Substitutions in a minibinder against a molybdopterin-dependent oxidoreductase

The target is a molybdopterin-dependent oxidoreductase from Streptomycetaceae, possibly a single domain of it. Its sequence is: MPPAAEFRVHGEAMRTVTLRVGELARWPSHRAEVTFSCLTSGTQHHVFTGPLLRDVLTTFCPGVRTARRKERSRLLVAVTGRDCHQAVVAWAETDPEFGNAPILLAATLDGRSLESGGCQLVVPGDACGARYVSSVTGIWIGAHAFAGPTRDPRDTATGDAPPAGPAWPAHSGS

The site combines helix, strand and loop surfaces, and the 68-residue minibinder modelled against it starts as: QKLNEKNLTYSEFLEILFDEYMEKNGYSEDESISLKEFISLDKFVKKQYKQYKKYGIRYLRWLLRKLR

Predicted starting complex, target first:
């Protein structure tokens, strides 16, 4: 029985999270019927379903949704597939205040589950298929140009504290 | 006074607490966490953010001491 496909979401100033393709069902599903050209297969017509890329990414990087437009205009999303094929999407292409394109991380293709083969980037409106990365292994989000300064955590012990307080939730796998 | 006027956004607050979690549990920079673990942490952080908004920076300082 083949293992379920996984992919990583990572980026500047965010934690790397591993997802299984089946976990994409946690976000609202959208349908895209697309047509694009492929050099080896000619015109392709397909129906994809899955969450919006922006919905998945804002879960792991919630500051993106509230960042200033000038900050969001510099964000890039790099998507990598199993065969090392890569495509870049500017965050602004997906953002409702900018391009508002319904770019998907598809979990189904023509009614077939992608849980074992890997999810697929779907870029409706592209004329060619070059950005339709299949079998996604990684999604990176970060700013164009330079890494910014590392944020300093606030770690100052002060006076008395209440006796009981919150504790970390259980560690994964516990 | 002036410290109590510091207004961390949720994203800034989340980053601080996630950094503490990762350090406490010995995660390296390139280790990943599962979706379930992320969601559990995010829920915890949201609860703490509500208290932070109510009590200010002193709550965050106290919280960080408790969590370490």
């Amino acid at each position: 029985m083949p293992p379920a496909a996984e992919f990583r979401v990572h980026g500047e100033a965010m934690r790397t999270v591993t997802l299984r393709v089946g976990e994409l069902a946690r976000w609202p599903s959208h349908r895209a019927e697309v047509t694009f050209s492929c050099l080896t297969s000619g015109t392709q017509h397909h129906v994809f379903t899955g969450p919006l890329l922006r919905d998945v990414l804002t879960t792991f990087c919630p500051g993106v949704r509230t960042a200033r437009r000038k900050e969001r205009s510099r964000l890039l999303v790099a998507v990598t597939g199993r065969d090392c094929h890569q495509a870049v999407v500017a965050w602004a292409e997906t953002d409702p205040e900018f391009g508002n394109a319904p770019i998907l991380l598809a979990a189904t293709l023509d009614g077939r589950s992608l849980e074992s083969g890997g999810c697929q980037l779907v870029v409706p409106g592209d004329a060619c298929g070059a950005r339709y990365v299949s079998s996604v292994t990684g999604i990176w989000i970060g700013a164009h140009a330079f890494a910014g300064p590392t944020r300093d955590p606030r770690d100052t012990a002060t006076g008395d504290a209440p006796p009981a307080g919150p504790a970390w939730p259980a560690h994964s796998g516990s | 006074q002036k410290l109590n006027e510091k207004n961390l956004t949720y994203s800034e607050f989340l980053e601080i607490l996630f950094d503490e979690y990762m350090e406490k549990n010995g995660y390296s920079e390139d280790e990943s966490i599962s979706l379930k673990e992320f969601i559990s942490l995010d829920k915890f952080v949201k609860k703490q953010y509500k208290q932070y908004k109510k009590y200010g920076i002193r709550y965050l300082r106290w919280l960080l001491r408790k969590l370490r």

On the target, the site includes Arg8, a loop-and-strand stretch from Ala13 to Leu19, and the helical residues Glu23, Arg26, Trp27, Thr59, Phe60, Pro62 and Gly63. All structures and outcomes here are computed, and none is confirmed by experiment. Each round modifies the current lead, the best design so far, and is compared with it.

Round 1 combines p.Ile33Glu and p.Leu41Ala, and the calculation strongly disfavors the pair. The binder's loop residue Ile33 forms backbone hydrogen bonds with target Thr16 and Thr18, while Leu41 in helix 2 has no lasting target contact. The variant cannot be placed reliably. Glutamate has the same backbone groups, so losing the hydrophobic side chains may instead undermine the binder's own packing.

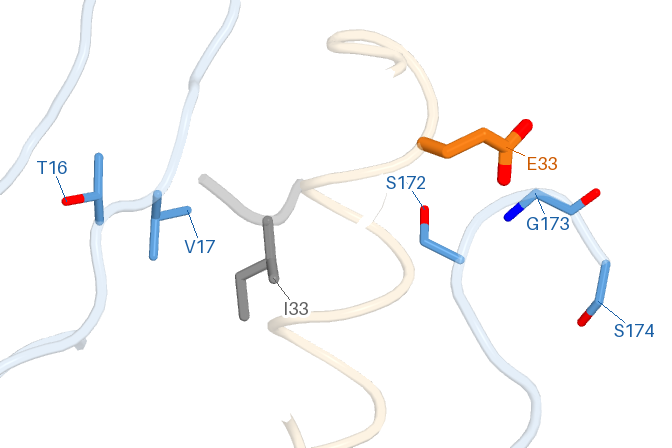
Binder p.Ile33Glu on the earlier pose near target Thr16 and Val17, with the old side chain gray, the new one orange and target residues blue. In every panel, a dashed line is a polar contact in that particular model; the discussion ignores those that don't recur across predictions.

Round 2 introduces p.Glu15Phe and p.Lys66Trp, with a neutral result. In helix 1, phenylalanine packs against target Ala13 and Arg15, which glutamate only grazed. In helix 3, tryptophan gains packing and backbone hydrogen bonding at target Gly165 and Pro166. These added contacts bring no predicted benefit, and neither substitution is kept.

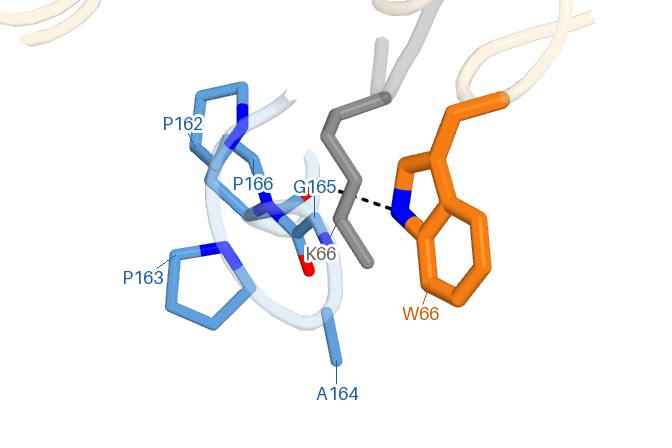
Binder p.Lys66Trp beside target Pro162 through Pro166.

In round 3, p.Glu15Arg and p.Leu17Asn make little difference and are dropped. The binder's new arginine rests against target Ala13 and hydrogen bonds to its backbone, while binder position 17 stays out of the interface.

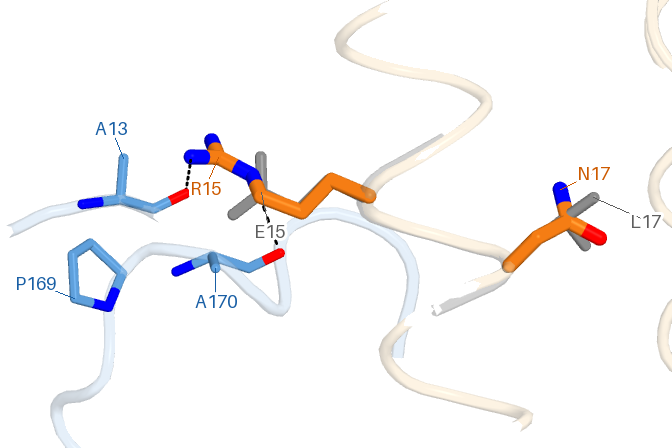
Binder p.Glu15Arg and p.Leu17Asn near target Ala13, Pro169 and Ala170, with the old binder overlaid on the new pose.

Round 4 brings p.Glu15Pro, p.Leu35Ile and p.Gln48Met, a set the calculation disfavors. Leu35 in binder helix 2 nestles against target Glu23, Trp27 and Phe60, whereas binder Gln48 makes no steady contact. The new pose is uncertain. Proline may disturb helix 1, or beta-branched isoleucine may fit the leucine's place poorly.

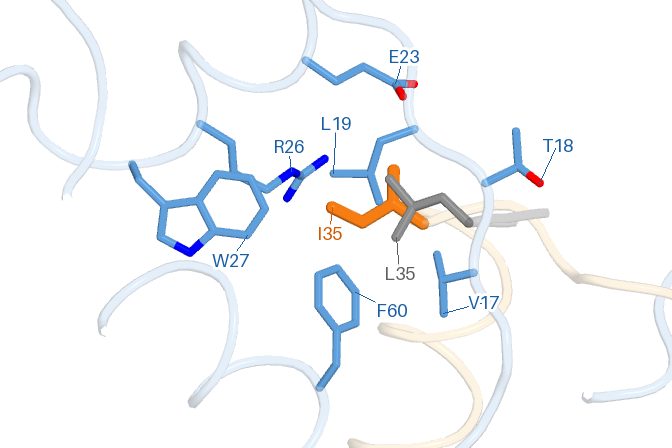
Binder p.Leu35Ile among target Glu23, Trp27 and Phe60.

Round 5, with p.Ile33Ser and p.Phe38Tyr, is disfavored. Phe38 in binder helix 2 lies against target Val17, Thr59 and Phe60. No dependable pose emerges, but a hydroxyl could be costly to bury in this largely nonpolar patch, and serine could loosen the loop that pairs with the target's backbone.

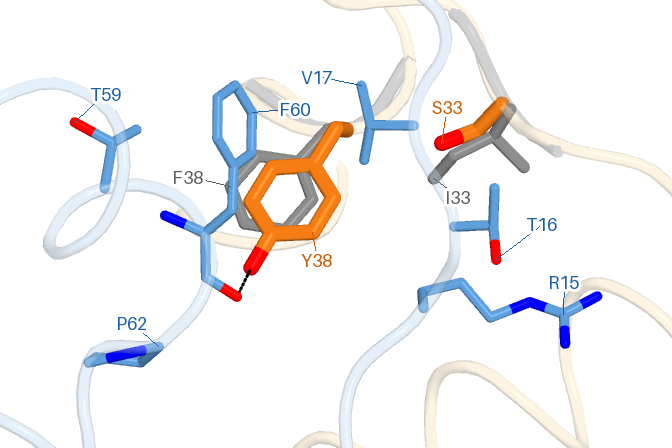
Binder p.Phe38Tyr and p.Ile33Ser near target Thr16, Val17, Thr59 and Phe60.

Round 6 pairs p.Tyr10Met with p.Leu35Val and is disfavored by the calculation. Tyr10 in binder helix 1 covers target Pro62, a common partnership between an aromatic ring and proline. The variant's contacts are unresolved. Losing that ring may matter, as may valine's shorter reach toward target Trp27 and Phe60.

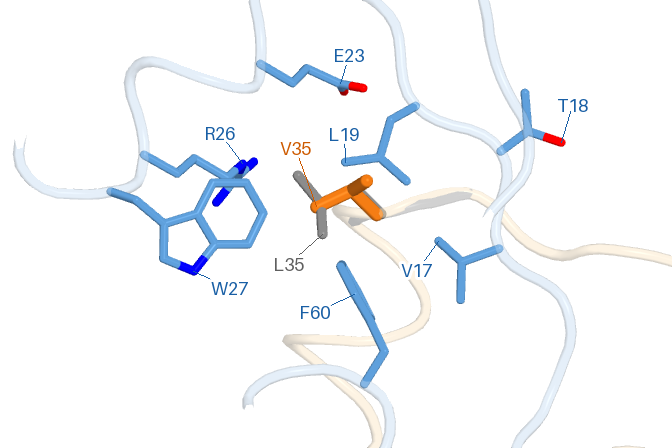
Binder p.Leu35Val among target Glu23, Trp27 and Phe60.

In round 7, p.Glu15Asp and p.Phe38Asn are strongly disfavored, and the binder has no reliable placement. Small, polar asparagine probably cannot replace phenylalanine against target Val17 and Phe60, though aspartate at the interface's edge may contribute to the loss.

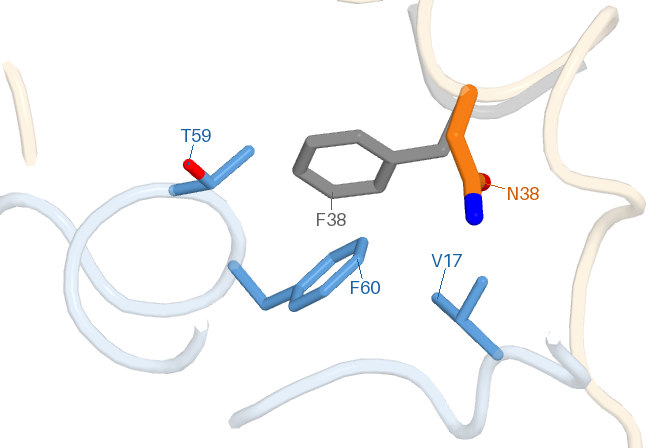
Binder p.Phe38Asn on the earlier pose, with target Val17, Thr59 and Phe60.

Round 8 makes p.Glu20Asp and p.Leu67Tyr, which the calculation neither favors nor disfavors. Neither position, in helices 1 and 3 respectively, engages the target before or after. The pose shifts and binder Ile33 meets target Arg15, but the current lead stands.

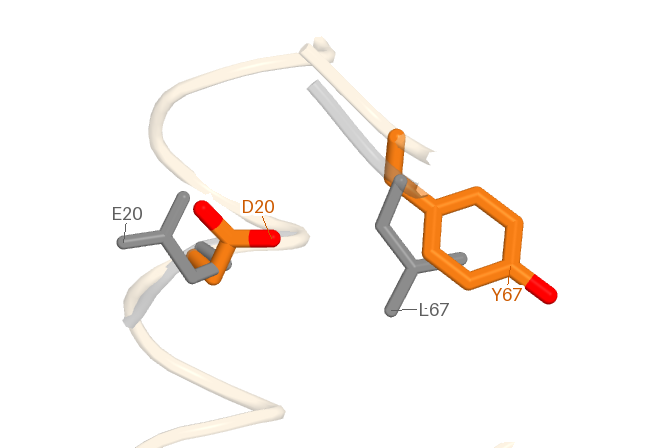
Binder p.Leu67Tyr and p.Glu20Asp, with the old binder overlaid on the new pose and no target residue nearby.

Round 9, with p.Asp30Ser and p.Arg65His, comes out about level and is not retained. Despite a shifted pose, binder loop position 30 keeps its hydrogen bond to target Arg8, plausibly because it uses its backbone. Binder position 65 remains unengaged.

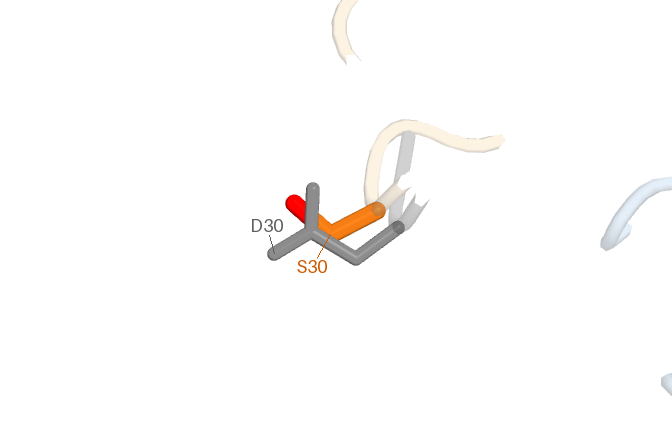
Binder p.Asp30Ser, with no target residue close enough to draw.

Round 10 introduces p.Ser11Ala and p.Ser32Ala, and the calculation favors them, making this the current lead. Binder position 11 skims target Gly63 before and after. In the binder loop, Ala32 still packs against target Thr16 but loses serine's contact with Val17 and hydrogen bond to Thr18. The contacts do not explain the gain, although alanine may stabilize helix 1.

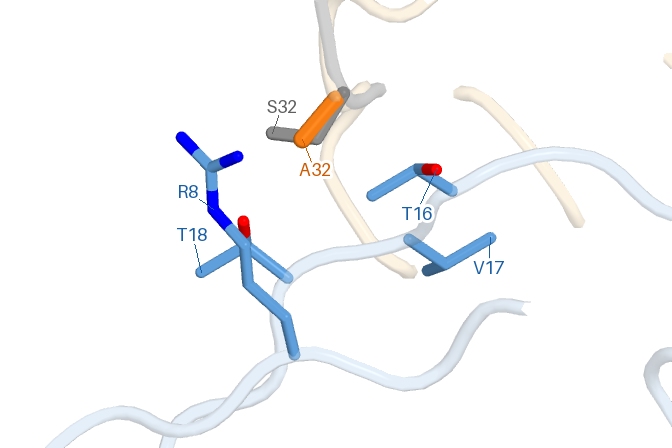
Binder p.Ser32Ala beside target Arg8, Thr16, Val17 and Thr18.

In round 11, p.Ala32Lys and p.Ile39Tyr are heavily disfavored. Binder Ala32 sits against target Thr16, and Ile39 in helix 2 against target Arg26. Either larger side chain might crowd its neighbors, but there is no trustworthy pose to show it.

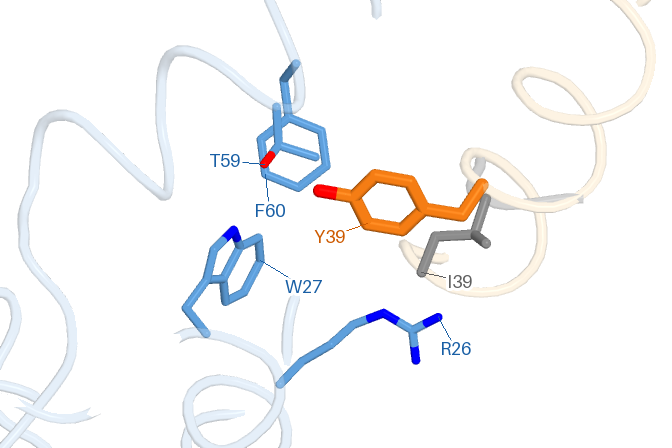
Binder p.Ile39Tyr on the earlier pose, with target Arg26, Trp27, Thr59 and Phe60.

Round 12 combines p.Glu15Asn, p.Phe18Met and p.Glu31Asp, which are favored and carried forward. In binder helix 1, Met18 takes over phenylalanine's packing against target Arg15, and Asn15 brushes target Ala13 where glutamate had no steady contact. Binder position 31 still grazes target Thr16. Flexible methionine may follow the arginine's side chain better, but no substitution can be credited alone.

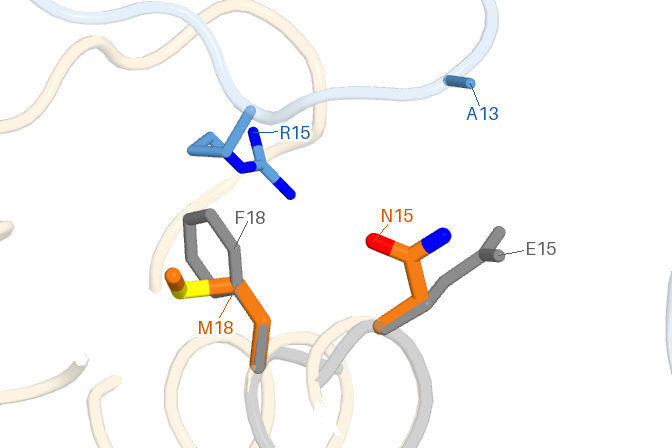
Binder p.Phe18Met and p.Glu15Asn near target Ala13 and Arg15, with the old binder overlaid on the new pose.

Round 13 makes p.Gln1Asn and p.Ser28Gly, with essentially no effect. Neither loop position held the target before. The pose moves and the backbone of Gly28 gains a hydrogen bond to target Arg15, yet the current lead is unchanged.

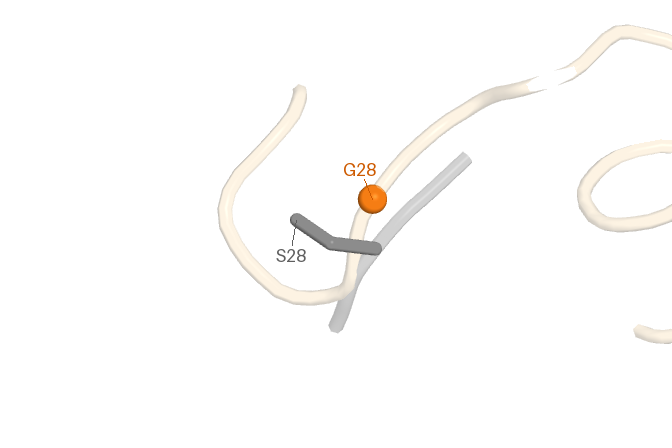
Binder p.Ser28Gly, with no target residue close enough to draw.

Round 14 joins p.Tyr10Met with p.Ala11Ser, and the calculation disfavors the result. In the current lead, both positions pack against target Pro62. In the shifted pose, methionine scarcely reaches it, and serine hydrogen bonds to the backbone of target Gly63. That bond apparently does not repay the lost packing.

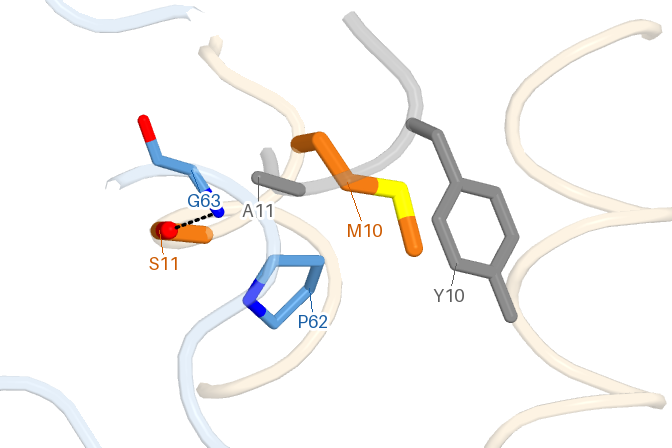
Binder p.Ala11Ser and p.Tyr10Met beside target Pro62 and Gly63.

In round 15, p.Met22Tyr and p.Asp31Ala are strongly favored and enter the current lead. The pose shifts, with Tyr22 in binder helix 1 replacing methionine against target Arg15, and Ala31 touching target Thr16 as lightly as aspartate did. An aromatic ring can form a cation–pi interaction with arginine, which may explain the gain, though removing the loop's charge could also help.

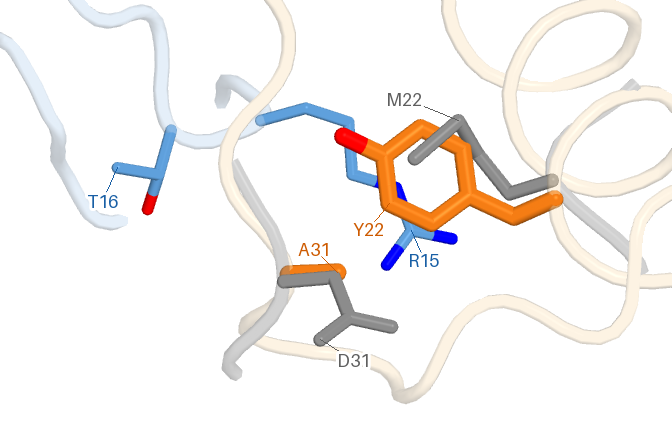
Binder p.Met22Tyr and p.Asp31Ala beside target Arg15 and Thr16.

Round 16 introduces p.Leu35Phe and p.Arg61Asp, which are neutral and not kept. Binder Phe35 preserves leucine's packing and its backbone hydrogen bond with target Thr18, and also reaches target Leu19 and Arg26. Binder position 61 stays uninvolved. As the pose shifts, binder Tyr21 and Lys24 meet target Trp168, and binder Tyr27 hydrogen bonds to target His171, all without a predicted advantage.

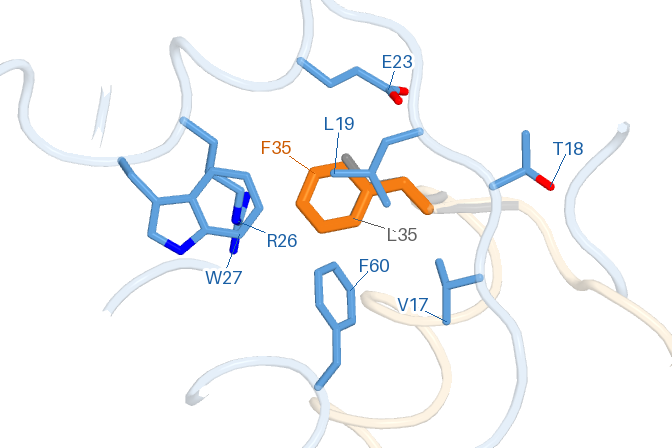
Binder p.Leu35Phe among target Leu19, Glu23, Arg26, Trp27 and Phe60, with the old binder overlaid on the new pose.

The best design is that of round 15, which has a confidently predicted interface and is strongly favored over the start. It carries p.Ser11Ala, p.Glu15Asn, p.Phe18Met, p.Met22Tyr, p.Glu31Ala and p.Ser32Ala, giving: QKLNEKNLTYAEFLNILMDEYYEKNGYSEDAAISLKEFISLDKFVKKQYKQYKKYGIRYLRWLLRKLR

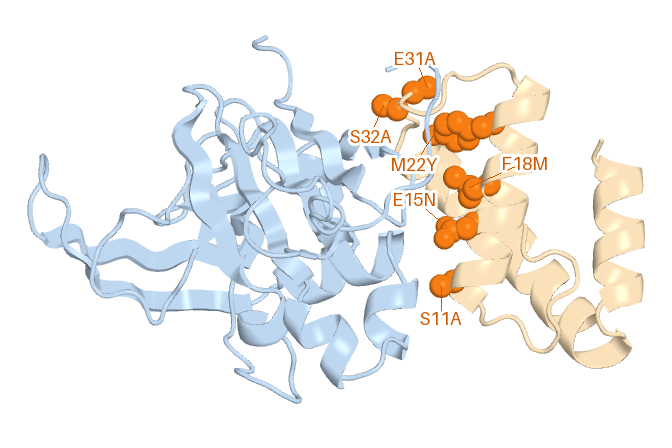
The final complex, with the target pale blue, the binder pale orange and side chains that differ from the start as orange spheres.

The predictions favor a binder that surrounds target Arg15 with Met18, Tyr22 and a salt bridge from Asp19, supported by a backbone hydrogen bond from Glu29. They also favor covering target Pro62 with binder Tyr10, Ala11 and Leu14. Binder Ile33 and Leu35 pair with the target backbone around Thr16 and Thr18, and alanines suit the preceding positions 31 and 32. Helix 2 supplies hydrophobic packing: leucine or phenylalanine at 35 against target Trp27 and Phe60, Phe38 against target Val17, Thr59 and Phe60, and Ile39 against target Arg26.

The calculation disfavors binders with polar residues at 33, asparagine or tyrosine at 38, beta-branched residues at 35, methionine at 10, or lysine at 32 together with tyrosine at 39. Since substitutions always come in groups here, these individual preferences are inferences. Overall, the predictions favor preserving the central packing and backbone pairing, and show little reward for adding contacts at the margins.